Antibody Fv design against the GspG C-terminal domain protein

The target was a bacterial type II secretion system protein GspG C-terminal domain-containing protein.

Target sequence: MSRKTRWLCVLLLLMFSSACAFQEQADAKFGDQHFKTAIALIELYKIRHGSYPDTLDDLTFTGVWDAIALNSVHYKRLGEGYQLDISRGWVGKPALSYPSDFWKGLGIIASNVGGAPHSAP

Starting Fv, numbered sequentially along each chain: VH: EVQLVESGGGLVQPGGSLRLSCAASGFTLTSAYVHWVRQAPGKGLEWVGWIKTYVGNTDYADSVKGRFTISADTSKNTAYLQMNSLRAEDTAVYYCARRDSLREYWGQGTLVTVSS VL: DIQMTQSPSSLSASVGDRVTITCRASQDINGTLAWYQQKPGKAPKLLIYSASKLQSGVPSRFSGSGSGTDFTLTISSLQPEDFATYYCQQRYDRPRTFGQGTKVEIK

The two are predicted to dock like this:
């Protein structure tokens, strides 16, 4: 393998590694925003109506970012609360996790997000 | 006043195509889920499908999947139901419907008759 | 698909009667049930959502109850304007399926 070919391989590997790291960071950042935005809209509905929405199309949103957030989660009623799963950050599925205090007072019974009261199957 | 008005219904031959419109007034479709529901003469209600208008995601009942396409043009504040490969069993009144946190709105319906 | 079964398919009643209509889902729908009223030539009108929540502008003689798979619409004192067909709908999963309807007729 020539010296020029070695340098080209090193440059390609470095560019690939940087793209993967960027995607992971973007997925985490947008996933965090989507999940928290969805919670805020769902919990606000509960405050206003006395119960959680049957489905996400019961929600009123005020901008395009709300619509994107609601498209990045899966929502189901579960018992007296709901299951909320993150499905998408930027282009991929983020691995989100929150400490136990984050979940207190929320109606989330199950989630695929780490630290939730019950893991989704 | 929030209103939904369907249009574009009529008589069409089997195998034909027809496009229905659902024009909205009193709100913008950029923040809406729009559902299509149909009712065959003398029969019950059947969900056809829906669109999230801003993001463009759609879903359909199995009975129409692959033949019907729901779209929206937010600049015209209108949702559409494109119906292809029509069959006699698609004969129905077609409604569009939308829910917000306070109310559910339905159009008056438009009749589609598929007959030779 | 979640199947919704209504009973009865029709009934006859007089003004002032208490009317009860039932709806059974093929699986637990976690309370995500709606009741609609439809008069001939008109679009359906939402009466009840979330199994028991009365939609704004709907008279209090309408009530909904039930959980799990079994749900009931009750009209406590039937009025002349209540003669219509009633549908239940589950909103738990897509496709959002309806019951076959219950026609309430004047005796």
């Amino acid at each position: 393998m020539s010296r020029k070919t070695r340098w080209l391989c090193v440059l390609l590997l470095l560019m690939f590694s940087s793209a993967c790291a960027f995607q992971e960071q973007a997925d985490a950042k947008f996933g965090d925003q989507h999940f928290k935005t969805a919670i805020a809209l769902i919990e606000l509905y509960k405050i206003r109506h006395g119960s959680y929405p049957d489905t996400l199309d019961d929600l009123t949103f005020t901008g395009v970012w709300d619509a994107i957030a609601l498209n990045s989660v899966h929502y189901k009623r579960l018992g007296e609360g709901y299951q909320l799963d993150i499905s998408r950050g930027w282009v991929g599925k983020p691995a989100l996790s929150y400490p136990s205090d984050f979940w207190k007072g929320l109606g989330i019974i199950a989630s695929n997000v780490g630290g939730a009261p019950h893991s989704a199957p | 006043e929030v209103q939904l008005v369907e249009s574009g219904g009529g008589l069409v031959q089997p195998g034909g195509s027809l496009r229905l419109s659902c024009a909205a007034s009193g709100f913008t479709l950029t923040s809406a889920y729009v559902h299509w529901v149909r009712q065959a003469p003398g029969k019950g209600l059947e969900w056809v499908g829906w669109i999230k208008t801003y993001v463009g995601n759609t879903d359909y009942a199995d009975s129409v999947k692959g033949r019907f396409t729901i779209s929206a043009d937010t600049s015209k504040n209108t949702a559409y139901l494109q119906m292809n490969s029509l069959r006699a069993e698609d004969t129905a009144v077609y409604y569009c419907a939308r829910r917000d946190s306070l109310r559910e709105y339905w159009g008056q319906g438009t009749l589609v008759t598929v007959s030779s | 698909d979640i199947q919704m079964t209504q009973s009865p398919s029709s009934l006859s009643a007089s003004v002032g009667d208490r009317v009860t209509i039932t709806c059974r889902a093929s699986q637990d729908i976690n309370g995500t049930l709606a009741w609609y009223q439809q008069k001939p030539g008109k679009a359906p009108k939402l009466l009840i959502y979330s199994a028991s929540k009365l939609q704004s502008g709907v008279p209090s003689r309408f009530s909904g109850s039930g959980s799990g798979t079994d749900f009931t619409l009750t009209i406590s004192s039937l009025q002349p304007e209540d003669f219509a067909t009633y549908y239940c709908q589950q909103r738990y999963d897509r496709p959002r399926t309806f019951g076959q309807g219950t026609k309430v007729e004047i005796k």

All structures, and all judgments of whether binding rose, fell or held, were computed rather than measured.

Round 1. Light R91K, in CDR-L3, made predicted binding stronger. Arg91 had packed against the target's loop residue Asp54, whereas lysine only grazed Asp54 and Thr55. The mutation kept a positive charge beside an acidic residue, but the thinner contact did not explain the gain. This variant became the current lead.

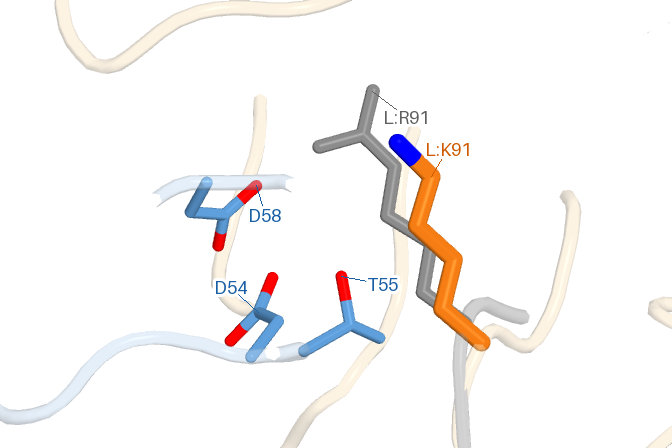
Light R91K near target Asp54, Thr55 and Asp58, with the old side chain gray, the new one orange and target residues blue. The close-ups each come from a single predicted structure, whose polar contacts are dashed; the text follows the consensus of the predictions, so the two can differ.

Round 2. With light N30Y, in CDR-L1, predicted binding was weaker, and the mutation was dropped. Asn30 had rested against target Arg77 and hydrogen-bonded to the backbone of Gly79. Tyrosine lay against Arg77 and Leu78 but lost that bond, suggesting that a short polar group was worth more here than extra packing.

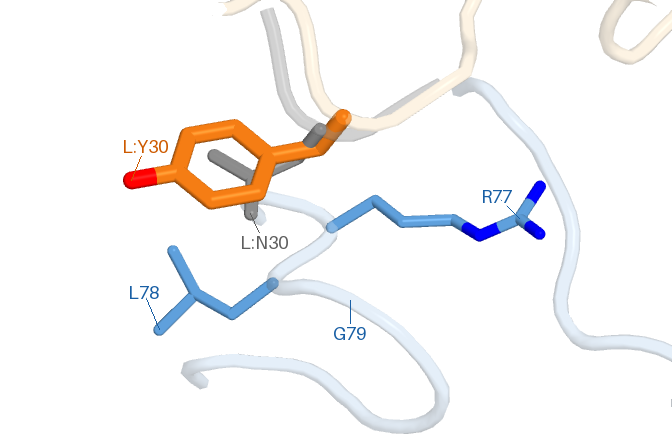
Light N30Y beside target Arg77, Leu78 and Gly79.

Round 3. Heavy S101G with light Y92W left predicted binding about the same. In CDR-H3, Ser101 had packed on target Tyr45 and hydrogen-bonded to His49, Asp58 and Thr60; glycine only brushed residues 58 to 60. In CDR-L3, tryptophan still leaned on target Lys76 but exchanged Tyr92's hydrogen bond to it for one to the Arg77 backbone. Neither mutation was kept.

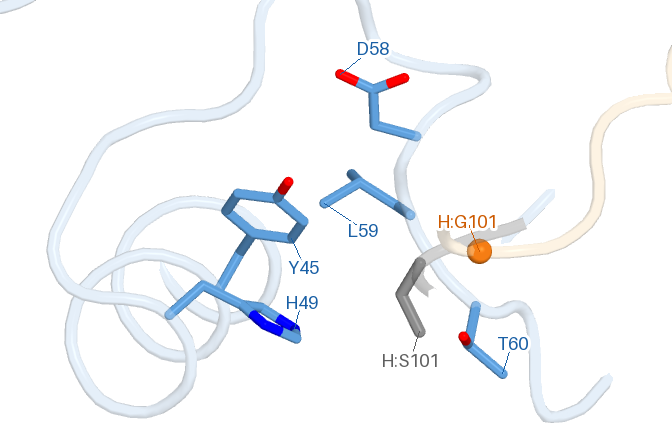
Heavy S101G with target Tyr45, His49, Asp58, Leu59 and Thr60.

Round 4. Heavy Y54G and N57S, both in CDR-H2, gave weaker predicted binding and were discarded. Tyr54 had covered Val64 and Ala67 on a helical stretch of the target, where glycine made no lasting contact. Serine preserved Asn57's hydrogen bond to target Asn71, so the lost hydrophobic packing was the likelier cause, though the mutations were not separated.

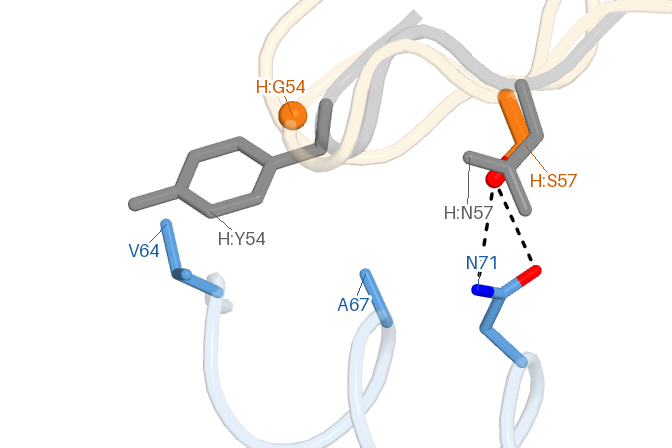
Heavy Y54G and N57S facing target Val64, Ala67 and Asn71.

Round 5. Heavy S101G on its own left predicted binding essentially unchanged. Glycine kept the backbone-to-backbone hydrogen bond with target Asp58 and bonded to Thr60 through its main chain. Its predecessor's contacts with Tyr45 and His49 disappeared, while neighboring heavy Leu102 settled against His49. The serine side chain therefore seemed dispensable. The current lead stayed in place.

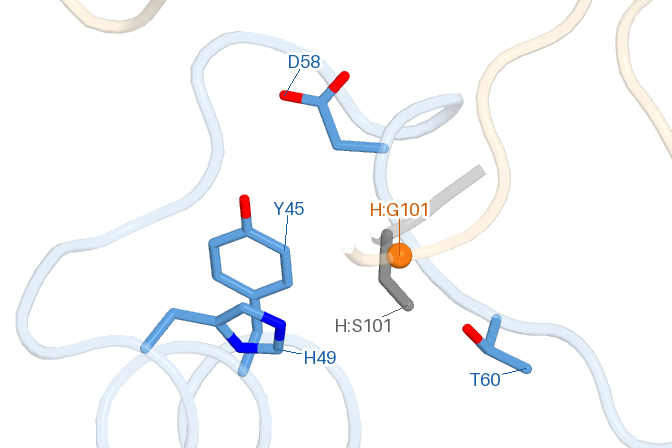
Heavy S101G near target Tyr45, His49, Asp58 and Thr60.

Round 6. Heavy Y33I with light S50D made predicted binding much weaker, and both were rejected. The complex could not be modelled reliably, so the new contacts were unknown. Tyr33, in CDR-H1, had packed against target Asp57 and Phe61, and Ser50, in CDR-L2, had hydrogen-bonded to target Asp54. Losing the aromatic ring or setting one carboxylate against another could each have been responsible.

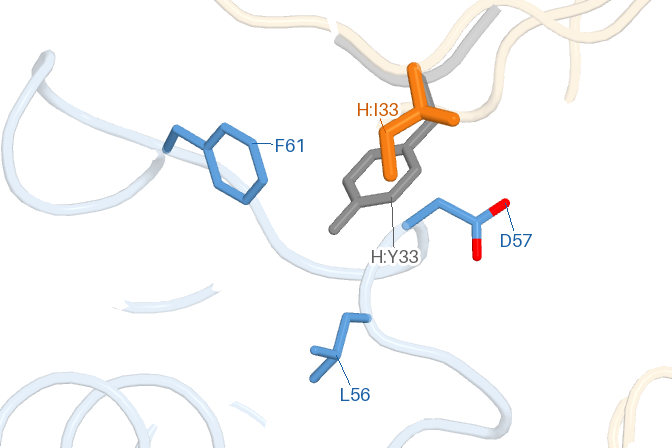
Heavy Y33I laid onto the earlier design's pose, with target Leu56, Asp57 and Phe61.

Round 7. Heavy R99P, in CDR-H3, left predicted binding far weaker and was not kept. Arg99 had formed a salt bridge with target Asp58; proline merely packed on Asp57. Heavy Ser101 also lost its backbone bond to Asp58, and heavy Asn57 its bond to Asn71. Proline probably both removed a useful charge and distorted the loop, which new contacts elsewhere did not offset.

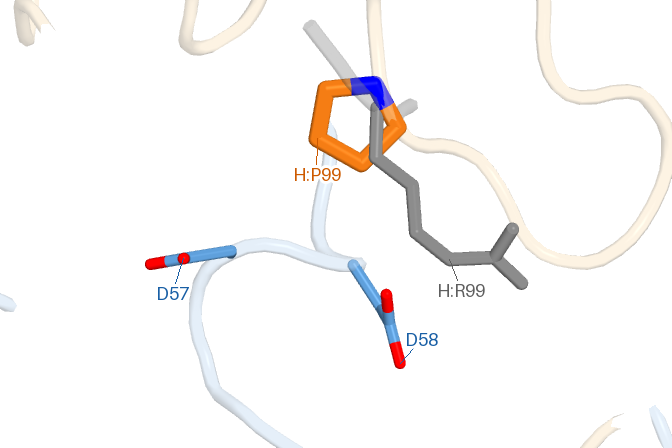
Heavy R99P beside target Asp57 and Asp58.

Round 8. Heavy Y33K and H35R, both in CDR-H1, produced much weaker predicted binding. Lys33 gained a salt bridge to target Asp57 but gave up the tyrosine's contact with Phe61. Arg35 found no stable partner, whereas histidine had hydrogen-bonded to Asp57. Light Arg96 already paired with that aspartate, so two more long cations may have crowded the site. The pair was discarded.

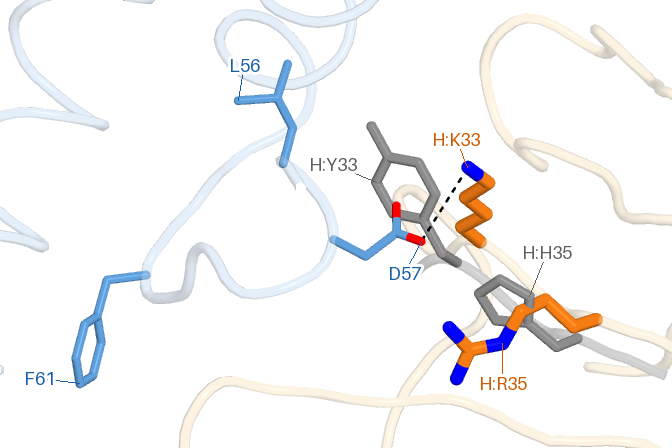
Heavy Y33K and H35R with target Leu56, Asp57 and Phe61.

Round 9. With heavy Y54P and N57I, predicted binding was far weaker, and the current lead stood. Proline touched target Ala67 but no longer reached Val64. Isoleucine, whose side chain cannot hydrogen-bond, lost the link to Asn71 and only skimmed that residue and Arg88. CDR-H2 thus gave up both packing and a polar contact, and either may have mattered.

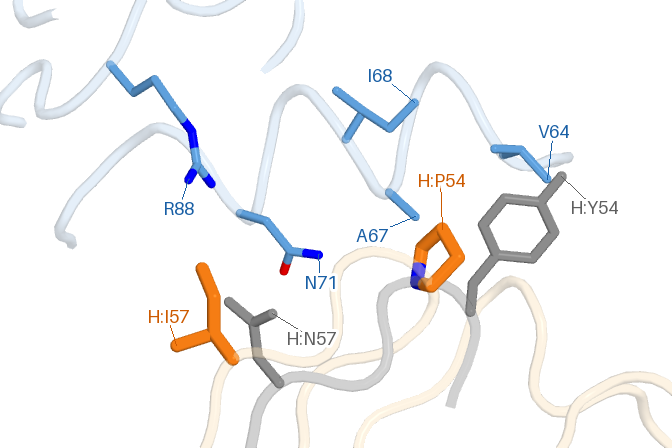
Heavy Y54P and N57I near target Val64, Ala67, Ile68, Asn71 and Arg88.

Round 10. Heavy N57Y with light S50T yielded weaker predicted binding, so neither was retained. Tyr57 packed against target Asn71 in place of hydrogen-bonding to it. Thr50 preserved serine's hydrogen bonding to target Asp54 and added packing. The lost Asn71 bond was the more evident cost, although threonine's extra bulk could not be ruled out.

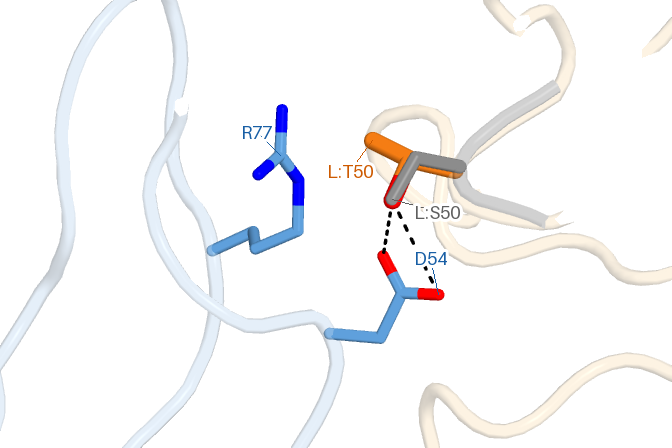
Light S50T with target Asp54 and Arg77.

Round 11. Light N30H and S50D made predicted binding much weaker and were dropped. No dependable model of the complex emerged to show whether the hydrogen bonds to target Gly79 and Asp54 survived. Both variants carrying light Asp50 behaved this way, consistent with repulsion from Asp54, but S50D was never tried alone.

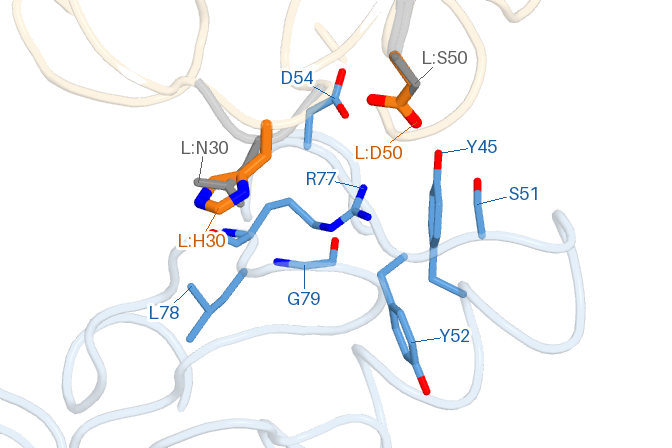
Light N30H and S50D laid onto the earlier design's pose, with target Tyr45, Ser51, Tyr52, Asp54 and residues 77 to 79.

Round 12. Heavy Y33W with S101G gave stronger predicted binding. Trp33 packed on target Asp57 but lost the Phe61 contact. Gly101 kept the backbone bond to Asp58, and heavy Leu102 again met His49. Because S101G alone had been neutral in round 5, the gain pointed to tryptophan, at least alongside glycine. Its broader ring may have fitted better over Asp57, though the contacts did not establish this. Both mutations joined light R91K in the current lead.

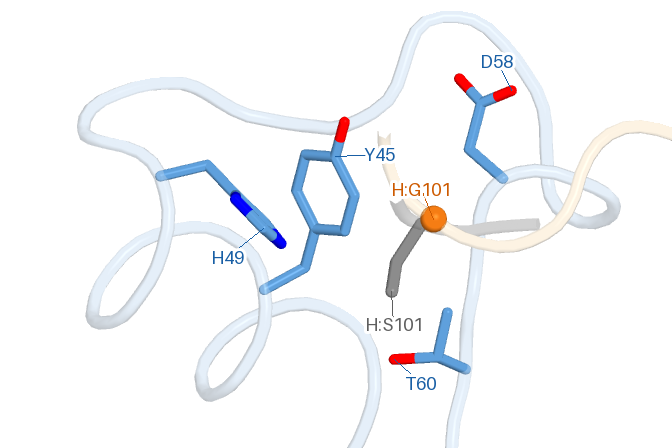
Heavy S101G beside target Tyr45, His49, Asp58 and Thr60.

Round 13. Heavy R99P with light N30Y left predicted binding far weaker than the current lead's, and both were rejected. As when each was tried singly, Pro99 traded the Asp58 salt bridge for packing on target Asp57, and Tyr30 traded the Gly79 hydrogen bond for contact with Leu78. Packing again appeared a poor substitute for these polar links.

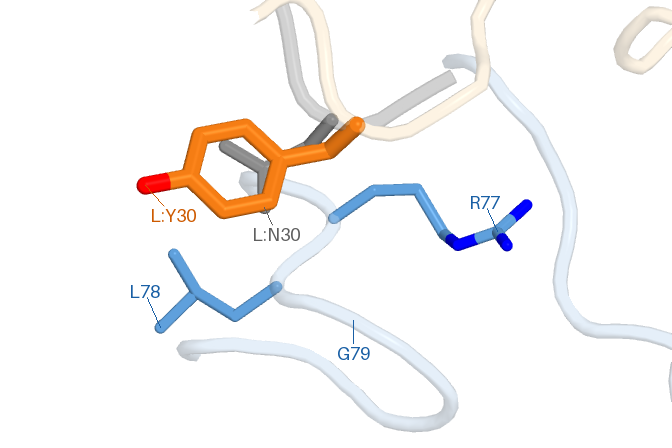
Light N30Y with target Arg77, Leu78 and Gly79.

Round 14. Heavy G101R and the light framework mutation Y49R resulted in much weaker predicted binding and were not adopted. Arg101 packed on target Thr60 and Phe61 but lost glycine's backbone bond to Asp58. Light Tyr49 had only grazed Asp54, and arginine remained marginal near Tyr45, Ser51 and Asp54. Neither new charge formed a salt bridge. Bulk at heavy 101 may have displaced the loop, though its effect was not isolated.

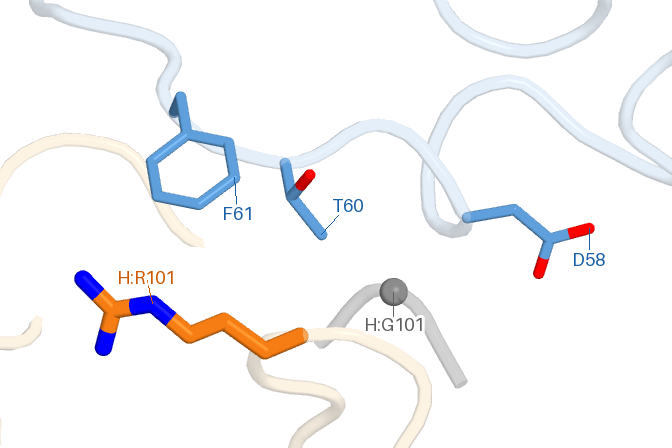
Heavy G101R near target Asp58, Thr60 and Phe61.

The best design overall came from round 12 and carried light R91K, heavy Y33W and heavy S101G. Its predicted binding was stronger than the starting design's, with moderate confidence in the modelled interface.

Final sequences: VH: EVQLVESGGGLVQPGGSLRLSCAASGFTLTSAWVHWVRQAPGKGLEWVGWIKTYVGNTDYADSVKGRFTISADTSKNTAYLQMNSLRAEDTAVYYCARRDGLREYWGQGTLVTVSS VL: DIQMTQSPSSLSASVGDRVTITCRASQDINGTLAWYQQKPGKAPKLLIYSASKLQSGVPSRFSGSGSGTDFTLTISSLQPEDFATYYCQQKYDRPRTFGQGTKVEIK

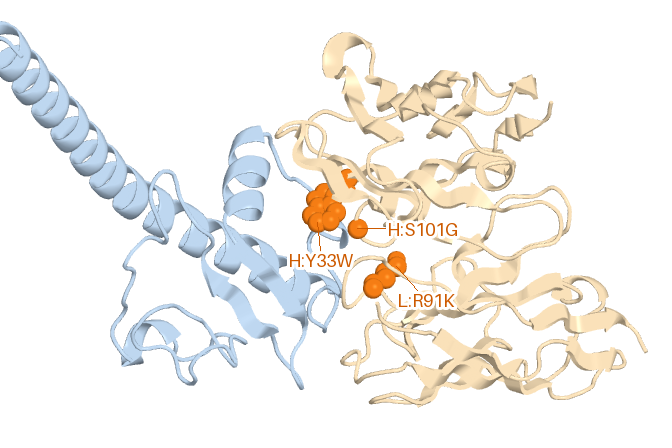
The final complex, with the target pale blue, the binder pale orange and side chains that differ from the start as orange spheres.

The predictions favored a binder that matched the target's three aspartates with specific partners. Asp58 took a salt bridge from heavy Arg99 and a backbone bond from a small residue, glycine or serine, at heavy 101. Asp57 took heavy His35, light Arg96 and an aromatic ring at heavy 33, with tryptophan in the best design. Asp54 took a small hydroxyl side chain at light 50, with lysine preferred to arginine nearby at light 91.

Around these, the models favored heavy Tyr54 over the hydrophobic patch at target Val64, a hydrogen-bonding side chain at heavy 57 for Asn71, and light Asn30 for the Gly79 backbone. Light Asp93 paired with target Lys76 but was never varied. The predictions argued against proline at heavy 99 and tyrosine at light 30. On evidence from paired mutations only, they also disfavored an acid at light 50, glycine or proline at heavy 54, and added long cations at heavy 33, 35 and 101 or light 49, despite the acidic surface.